Engineer: The site on the Lj965 prophage protein mixes exposed hydrophobic side chains with acidic and basic ones, spread over strands and loops. How does a minibinder cover the greasy parts while satisfying the charges beside them?

The target sequence is MSITQEEFKYLIGLKKEFKEKDEILLGPSPMTWSRDLNSLNSKDTFIVDFYRGSIEIKKYTFNKRHRTSIVMLRYDSQGRHTNPPGTDERSFDGPHVHIYREGFDAQWAFPISELSLAEDKNMEEVLRKIFNYCNIINYPVIKRSLF

The starting binder is QNLGHLDAEERRLFLAWDGRLVELAERAEREQGLPPDDWSGFTDAEKDELERLLDAFVNARVRRRQ

Co-folded model of the target and the binder:
């Protein structure tokens, strides 16, 4: 499943809000969750998946026959990754962010400076930067004290 | 457990990844005094293994939503 680079640019730029306003929890470990996002100006829908140490934003479409899901962005707080043939083939051993590129899905990773992150940021700050990059607004309180 | 929304396959895959990570982190702490978020105690092969385990989980999540 793929979209054009122009479609991705449109989708990443849409204003999005969490469908439910429950507090965003980051632990205790182990923790995963999935939260639905709605576009303010379209019928597009998205999902934020949190896996302790990894955060994904997905565009998805529910249609009459089946769901469609496209990974738009994936931040990994740790990990080893080498970009595939046909790209810069850059390798990472540490934090990195996958950003959708037409023809490569989310396999092309970039430095965390793409999210305006500096090293040593806590998980809450990372999440806020991801929300800003994806134009997610008015998000619920992120609860930090459980960790 | 904060994993209740995962189906059985997704839970199995997540726990394989998380369990392996915990095992490696505990070894690094025990043998080298490294904190759990410091992967410098893992070999390249172990880091590659962790990537494969996480990718399997993520791919299962993507498949279910398609």
């Amino acid at each position: 499943m793929s979209i054009t680079q122009e479609e991705f640019k449109y989708l990443i730029g849409l204003k999005k809000e969490f469908k439910e306003k429950d507090e965003i929890l980051l632990g205790p470990s182990p923790m995963t969750w999935s939260r639905d996002l709605n576009s303010l100006n379209s019928k597009d829908t998205f999902i934020v998946d949190f896996y302790r140490g990894s955060i994904e934003i997905k565009k998805y479409t529910f249609n009459k026959r089946h769901r469609t899901s496209i990974v738009m962005l994936r931040y990994d707080s740790q990990g080893r990754h080498t970009n595939p043939p046909g790209t810069d083939e850059r390798s990472f051993d540490g934090p990195h962010v996958h950003i959708y590129r037409e023809g490569f899905d989310a396999q092309w990773a970039f430095p965390i400076s793409e999210l305006s992150l500096a090293e040593d940021k806590n998980m809450e700050e990372v999440l806020r930067k991801i929300f800003n990059y994806c134009n997610i607004i008015n998000y619920p309180v992120i609860k930090r004290s459980l960790f | 457990q904060n994993l209740g929304h995962l189906d059985a396959e997704e839970r199995r895959l997540f726990l394989a990844w998380d369990g392996r990570l915990v095992e490696l982190a505990e070894r690094a702490e025990r043998e080298q005094g490294l904190p759990p978020d410091d992967w410098s105690g893992f070999t390249d092969a172990e880091k590659d293994e962790l990537e494969r385990l996480l990718d399997a989980f993520v791919n299962a999540r993507v498949r279910r939503r398609q």

Analyst: Every structure and outcome here is computed, and no affinity is measured. Edits are always to the binder, and each variant is compared with the baseline, the best design up to that point.

Engineer: Binder Lys47 lies against target Arg80 and forms a salt bridge with Asp93, while binder Phe57 rests on target Tyr51. Is p.Lys47Leu + p.Phe57Met predicted to bind tighter or looser?

Analyst: Much looser, with no reliable pose. Removing a charge pair and an aromatic ring together may be too costly, though their shares can't be separated.

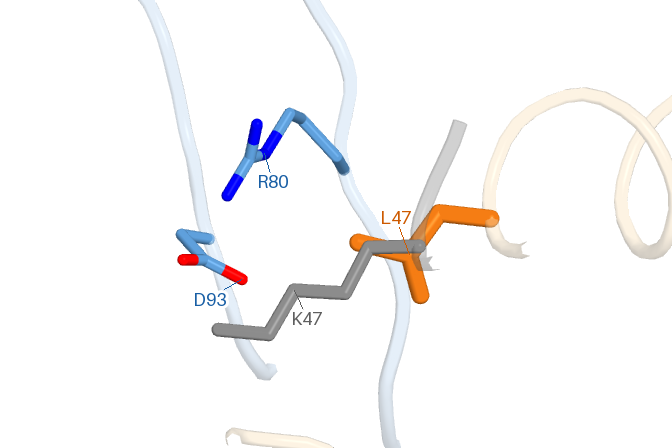
The p.Lys47Leu edit beside target Arg80 and Asp93, with the old side chain gray, the new one orange and target residues blue. Only one of the repeated predictions is pictured each time, with dashes for its possible hydrogen bonds; the text goes by what most predictions agree on, which may be fewer bonds.

Engineer: Binder Asp48 pairs with target Arg80, Glu51 hydrogen-bonds to target His81, and Arg65 meets target Ile47 and Asp49, near Lys58. Does p.Asp48Pro + p.Glu51Asn + p.Arg65His help or hurt?

Analyst: It hurts predicted binding badly, leaving the placement uncertain. Salt bridges are at stake, and proline probably disrupts the second helix.

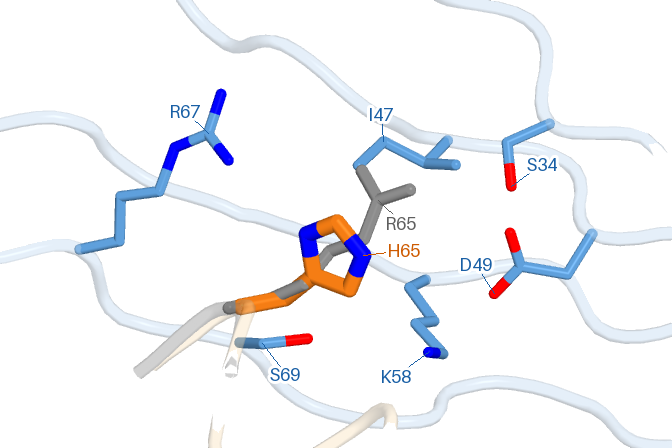
The p.Arg65His edit, overlaid on the baseline pose, near target Ile47, Asp49 and Lys58.

Engineer: Binder Leu6 grazes target Thr32, and Phe57 sits on target Tyr51. Does p.Leu6Arg + p.Phe57Ile gain or lose affinity?

Analyst: It loses a great deal of predicted affinity and finds no dependable fit. Branched isoleucine may replace a flat ring poorly, but the added charge could also be responsible.

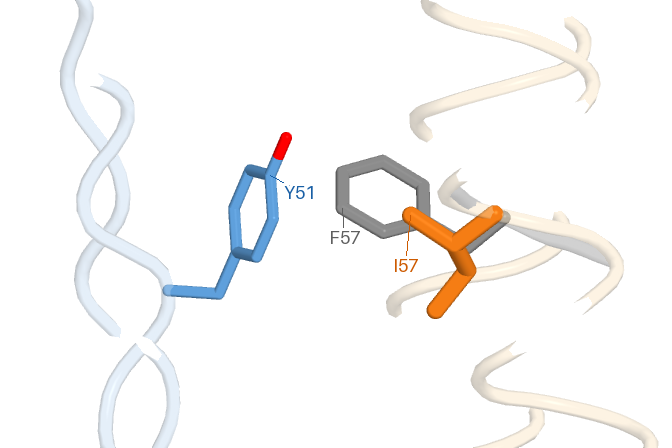
The p.Phe57Ile edit, overlaid on the baseline pose, beside target Tyr51.

Engineer: Binder Phe14 covers target Pro30 and Thr32, and Lys47 meets target Arg80 and Asp93. Which way does affinity move with p.Phe14Trp + p.Lys47His?

Analyst: Sharply down in the prediction, with no settled pose. Tryptophan may be too bulky, and histidine, short and mostly neutral, is an unlikely substitute in the salt bridge.

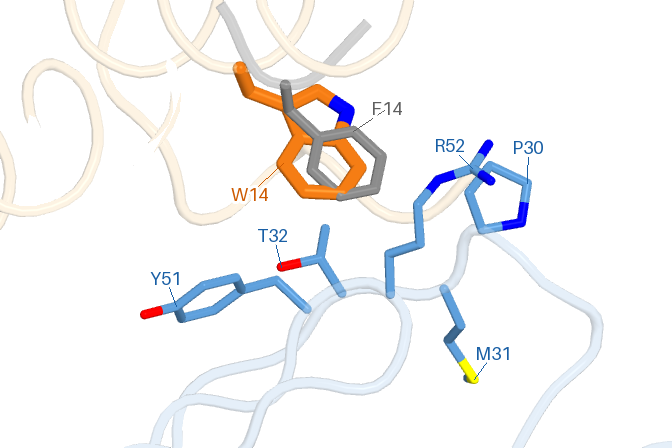
The p.Phe14Trp edit near target Pro30, Thr32 and Arg52.

Engineer: Binder Asp37 hydrogen-bonds through its backbone to target Gln78, Asp48 pairs with target Arg80, and Gln66 brushes target His66, Arg67 and Ser69. Should p.Asp37Leu + p.Asp48Met + p.Gln66Arg bind worse than the baseline?

Analyst: Yes, it is predicted to bind worse, and its placement is doubtful. Losing acids and adding arginine plausibly suits these basic patches poorly.

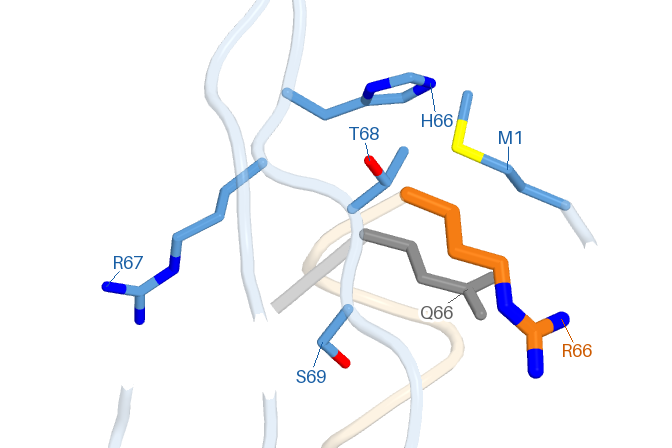
The p.Gln66Arg edit near target His66, Arg67 and Ser69.

Engineer: Binder Trp39 lies on target Gln78 and Gly79. Binder Arg65 touches target Ile47 and pairs with Asp49, close to the like charge of Lys58. What does p.Trp39Phe + p.Arg65Thr do to binding?

Analyst: It strengthens predicted binding and becomes the baseline. Phe39 keeps target Gln78, while Thr65 keeps target Ile47 but sheds both the salt bridge and the nearby repulsion. Binder Glu51 gains target Arg80, Asp37 loses its backbone bond, and Asp44 no longer sits near target Asp93. Less charge conflict and a smaller ring may both contribute.

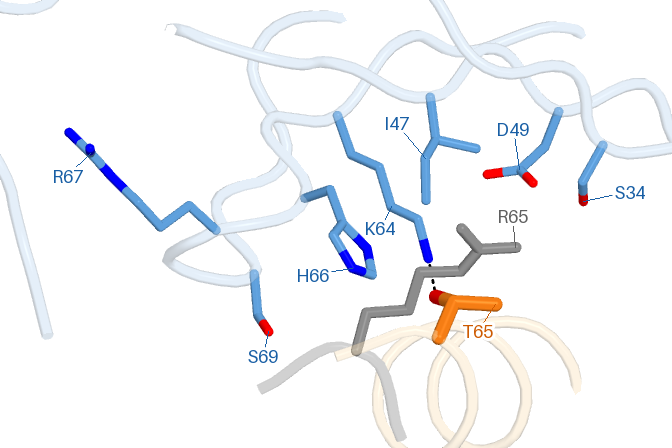
The p.Arg65Thr edit near target Ile47, Asp49 and Ser69.

Engineer: In this baseline, binder Leu21 contacts target Ile55, Phe39 target Gln78, and Val62 target Ser69. Is p.Leu21Pro + p.Phe39Gly + p.Val62Ala tighter or looser?

Analyst: Far looser by prediction, with no trustworthy pose. Each edit removes packing surface, and proline may also distort the first helix.

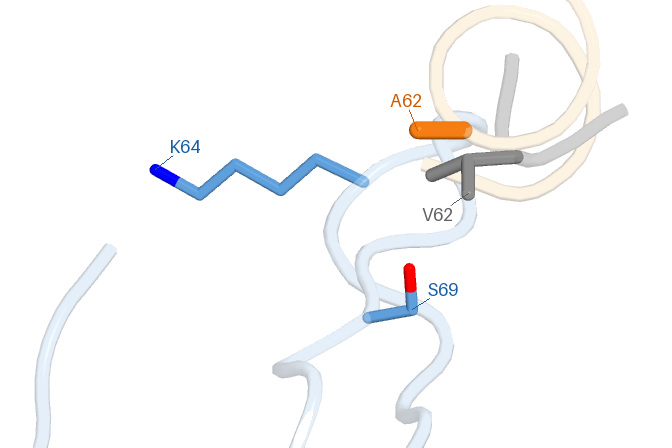
The p.Val62Ala edit near target Lys64 and Ser69.

Engineer: Binder Asn2 hydrogen-bonds to the backbone of target Pro28, Pro30 and Thr32 and lies against Met31. Binder Thr65 touches target Ile47. How do you rate p.Asn2Thr + p.Thr65Arg?

Analyst: It hurts predicted binding. Thr2 loses the bond to target Pro28 but adds one to Thr32. Arg65 touches target Ile47 without recovering its salt bridge, so it may bring back a charge with no partner. Binder Leu3 also loses target Met31, and Glu51 loses target Arg80.

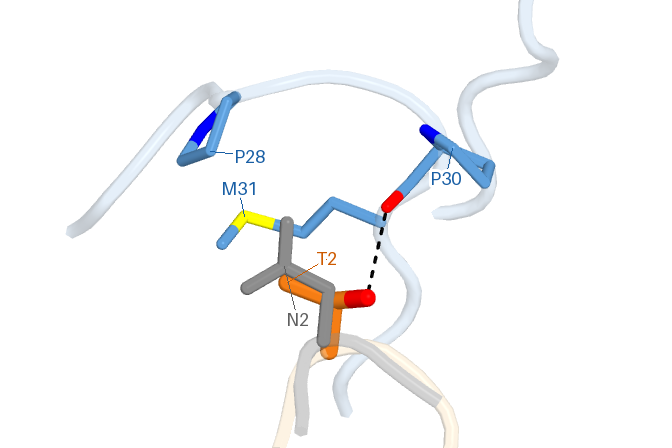
The p.Asn2Thr edit beside target Pro28, Pro30 and Met31.

Engineer: Binder Leu21, Phe39 and Thr65 rest on target Ile55, Gln78 and Ile47 respectively. Does p.Leu21Ile + p.Phe39Leu + p.Thr65Val gain or lose affinity?

Analyst: It loses predicted affinity. Ile21 shifts to target Lys59, Leu39 keeps Gln78, and Val65 only skims Ser69. Binder Glu51 trades target Arg80 for a hydrogen bond to His81, Leu3 loses target Met31, and Asp44 again nears target Asp93. Modest shape changes seem to shift the whole fit.

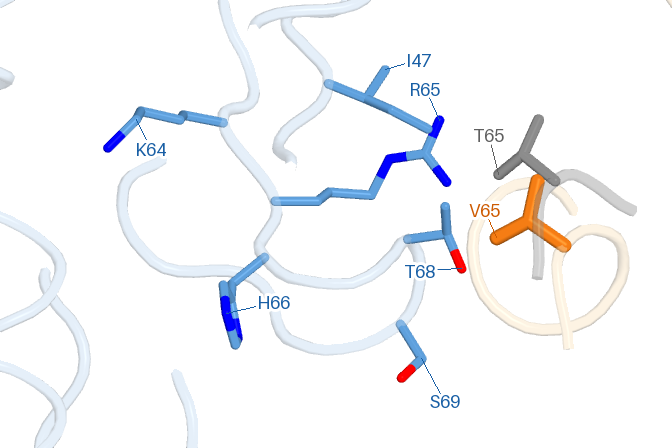
The p.Thr65Val edit near target Ile47 and Ser69.

Engineer: Binder His5 hydrogen-bonds to target Thr32 and lies against it and Trp33, while Phe39 meets target Gln78. Does affinity rise or fall with p.His5Asp + p.Phe39Tyr?

Analyst: It falls steeply in the prediction, and no clear pose emerges. A carboxylate or a hydroxyl could be costly to shield from water at these packed positions.

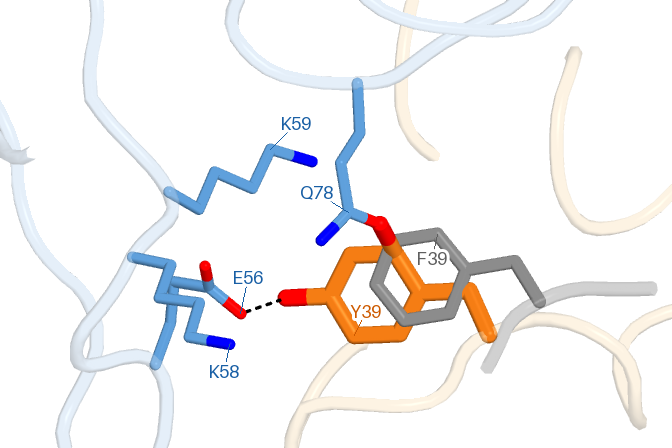
The p.Phe39Tyr edit near target Glu56, Lys58, Lys59 and Gln78.

Engineer: Binder Phe14 nestles against target Pro30, Thr32 and Arg52, and Leu21 against target Ile55. Should p.Phe14Met + p.Leu21Met bind worse than the baseline?

Analyst: Yes, far worse by prediction, without a reliable placement. Both stay hydrophobic, so shape may matter: flexible methionine lacks phenylalanine's flat face.

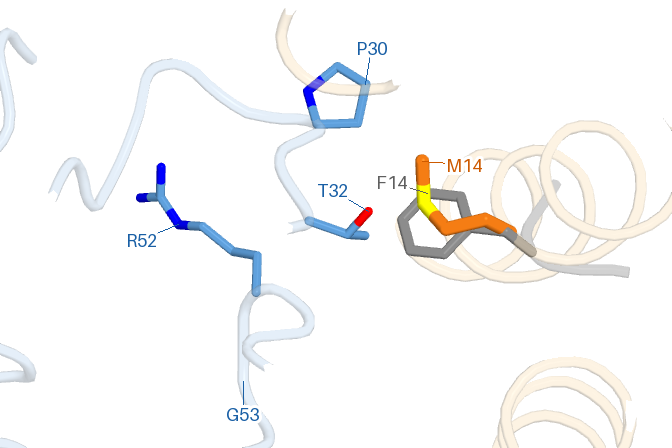
The p.Phe14Met edit near target Pro30, Thr32 and Arg52.

Engineer: Binder Gln1 has no lasting contact, Asn2 runs along target Pro28, Pro30, Met31 and Thr32, and His5 meets target Thr32 and Trp33. What does p.Gln1Ser + p.Asn2Thr + p.His5Asn do?

Analyst: It strengthens predicted binding and is carried forward. Ser1 stays free. Thr2 now packs against target Pro28 and Met31, keeping the bonds to Pro30 and Thr32. Asn5 preserves the histidine's contacts, and binder Leu6 settles onto target Thr32. Compact neutral residues may let this segment lie closer. Thr2 also appears in a losing variant, so it can't take the credit alone.

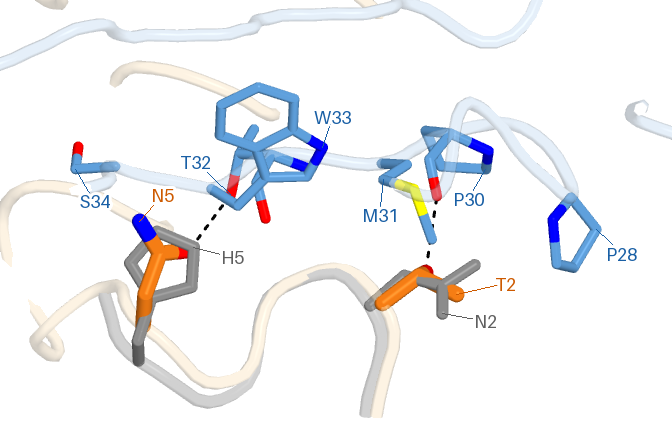
The p.Asn2Thr and p.His5Asn edits along target Pro28, Pro30, Met31, Thr32 and Trp33.

Engineer: Binder Glu23 and Thr43 make no persistent contact, and Leu54 just reaches target Arg74. Is p.Glu23Ala + p.Thr43Ser + p.Leu54Phe tighter or looser?

Analyst: Tighter by prediction, making it the new baseline. Phe54 packs against target Tyr51 and Lys58, although binder Phe39 loses target Ile57. Ala23 and Ser43 stay out of contact. A ring against tyrosine and lysine's hydrocarbon stem is the likeliest explanation, though indirect effects of the other edits remain possible.

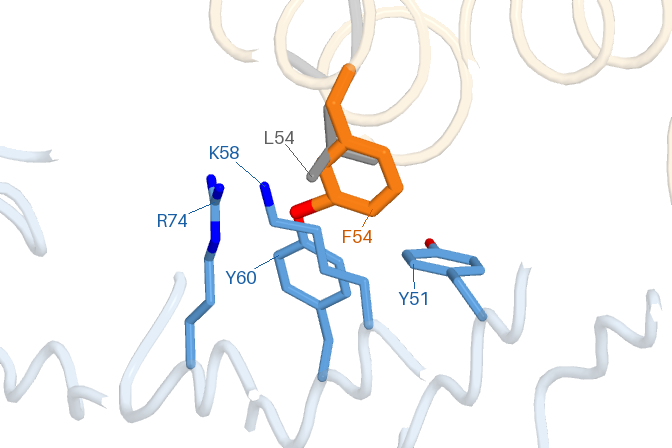
The p.Leu54Phe edit among target Tyr51, Lys58, Tyr60 and Arg74.

Engineer: Binder Leu21 now only brushes target Ile55 and Glu56, while Lys47 still meets target Arg80 and Asp93. Does p.Leu21Met + p.Lys47Leu help or hurt?

Analyst: It hurts predicted binding. Met21 packs against target Ile55, and Leu47 keeps Arg80 but loses Asp93. The missing salt bridge probably outweighs the added packing, consistent with the earlier replacements of this lysine.

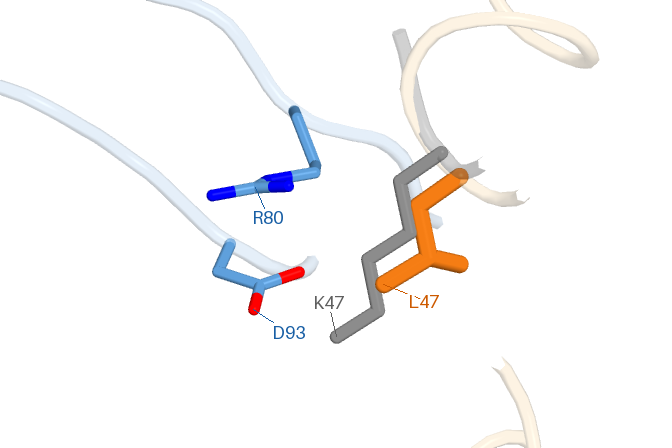
The p.Lys47Leu edit beside target Arg80 and Asp93.

Engineer: Binder Phe54, Phe57 and Val58 all contact target Tyr51, and Phe54 also meets target Lys58. Does p.Phe54Glu + p.Phe57Tyr + p.Val58Ala gain or lose affinity?

Analyst: It loses predicted affinity heavily, with no convincing pose. A charge, a hydroxyl and a shortened side chain likely dismantle the nonpolar cover over that tyrosine.

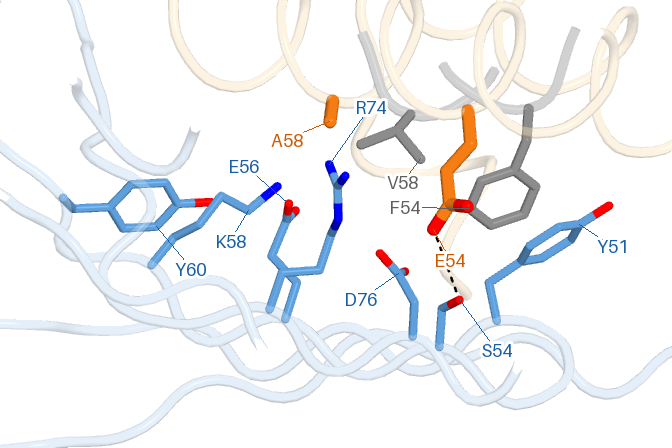
The p.Phe54Glu and p.Val58Ala edits near target Tyr51, Lys58 and Arg74.

Engineer: Binder Ala25 skims target Ile55, and Lys47 lies by target Arg80, paired with Asp93. Which way does p.Ala25Pro + p.Lys47Glu move affinity?

Analyst: Far down in the prediction, and the placement is unresolved. Glutamate could suit target Arg80 but would probably repel Asp93, while proline may break the first helix.

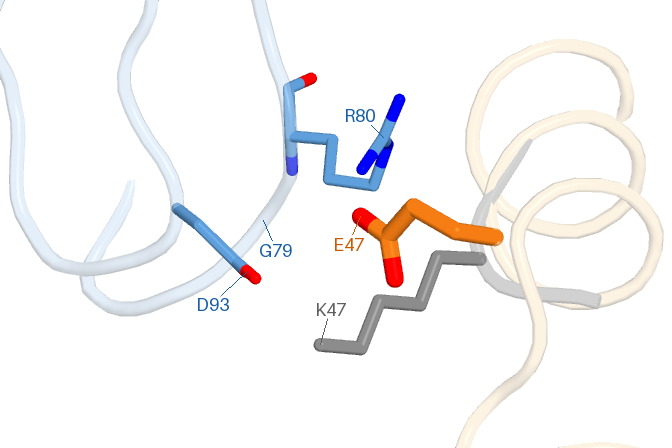
The p.Lys47Glu edit, overlaid on the baseline pose, near target Gly79, Arg80 and Asp93.

Engineer: Binder Asp18 touches target Gly53 and hydrogen-bonds to Ser54. Binder Phe39 contacts target Ile55, Glu56 and Gln78, and Val62 grazes target Ser69 and Val71. Should p.Asp18Met + p.Phe39Tyr + p.Val62Ile bind worse?

Analyst: Yes, it is expected to bind much worse, with no secure pose. Methionine can't reproduce aspartate's hydrogen bonds. Tyr39 again accompanies a large loss, though never as the sole edit.

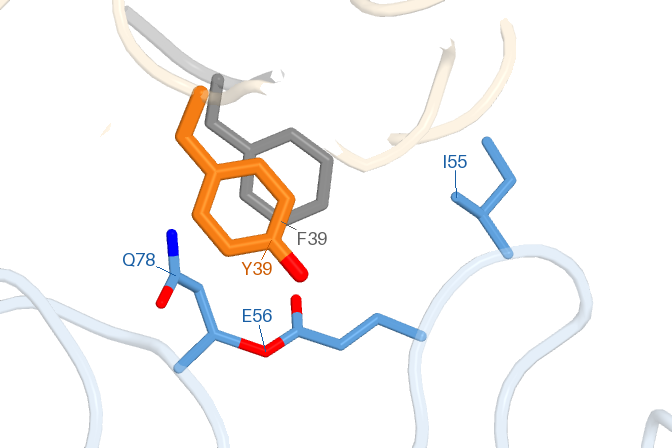
The p.Phe39Tyr edit, overlaid on the baseline pose, near target Ile55, Glu56 and Gln78.

Engineer: Binder Asn5 contacts target Trp33 and hydrogen-bonds to Thr32, while Phe54 rests on target Tyr51 and Lys58. What does p.Asn5Asp + p.Phe54Lys do?

Analyst: It greatly weakens predicted binding, leaving no credible fit. Both positions acquire charge, and lysine would sit near target Lys58 and Arg74. Since glutamate at binder position 54 also accompanies a large loss, that spot seems to prefer a nonpolar group.

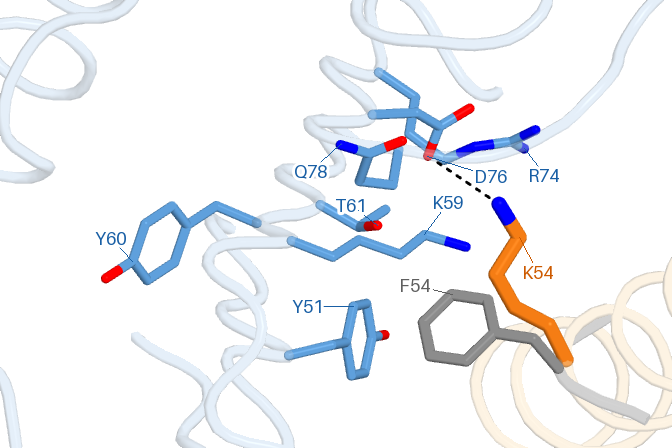
The p.Phe54Lys edit near target Tyr51, Arg74 and Asp76.

Engineer: Binder Thr2 fits against target Pro28 and Met31 and bonds to Pro30 and Thr32. Binder Glu51 lies on target Gly79 and Arg80. Is p.Thr2Phe + p.Glu51Leu tighter or looser?

Analyst: Much looser by prediction, with an uncertain pose. A bulky ring may disturb the backbone pairing, and leucine removes an acid from beside the target's arginine.

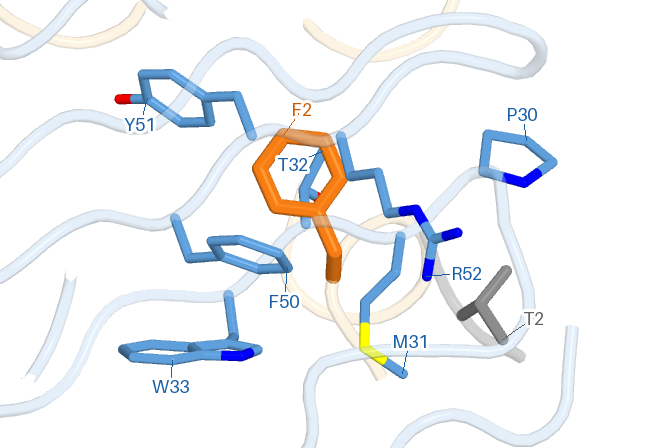
The p.Thr2Phe edit, overlaid on the baseline pose, near target Pro30, Met31, Thr32 and Trp33.

Engineer: Which design comes out best overall?

Analyst: The one carrying p.Gln1Ser + p.Asn2Thr + p.His5Asn + p.Glu23Ala + p.Trp39Phe + p.Thr43Ser + p.Leu54Phe + p.Arg65Thr. Its modelled interface is confident, and it is predicted to bind far better than the start.

Its sequence is STLGNLDAEERRLFLAWDGRLVALAERAEREQGLPPDDFSGFSDAEKDELERLFDAFVNARVRRTQ

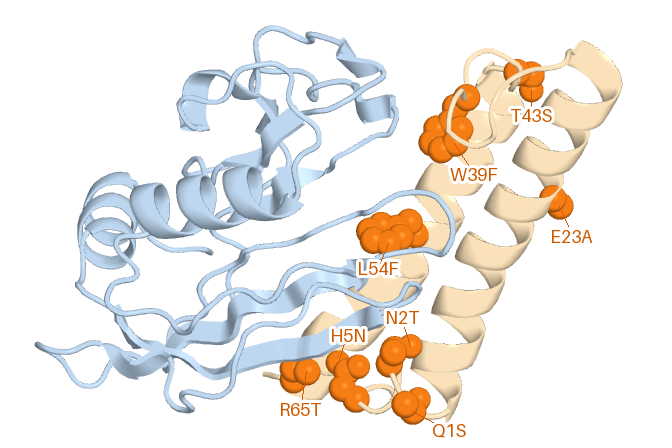
The final complex, with the target pale blue, the binder pale orange and side chains that differ from the start as orange spheres.

Engineer: So what does this target want from a binder?

Analyst: The predictions favor compact, neutral polar residues at binder positions 2 and 5, along target Pro28 to Trp33, with Leu3, Leu6 and Phe14 packing alongside. They favor a nonpolar cluster of binder Phe54, Phe57 and Val58 around target Tyr51. Against the target loop from Gly53 to Glu56, binder Asp18 supplies hydrogen bonds, while Trp17, Val22 and Phe39 supply packing.

They also favor matched charges: binder Lys47 against target Asp93, binder Asp44, Asp48 and Glu51 around target Arg80, and binder Asp55 against target Arg74. Threonine is the favored residue at binder position 65, though it has no firm contact in the final model.

Every variant combines edits, so single-position preferences remain inferences. With that limit, the predictions argue against proline in the helices, charge at binder positions 5 and 54, bulk at 2, tyrosine at 39, and replacing Phe14, Phe57 or Lys47.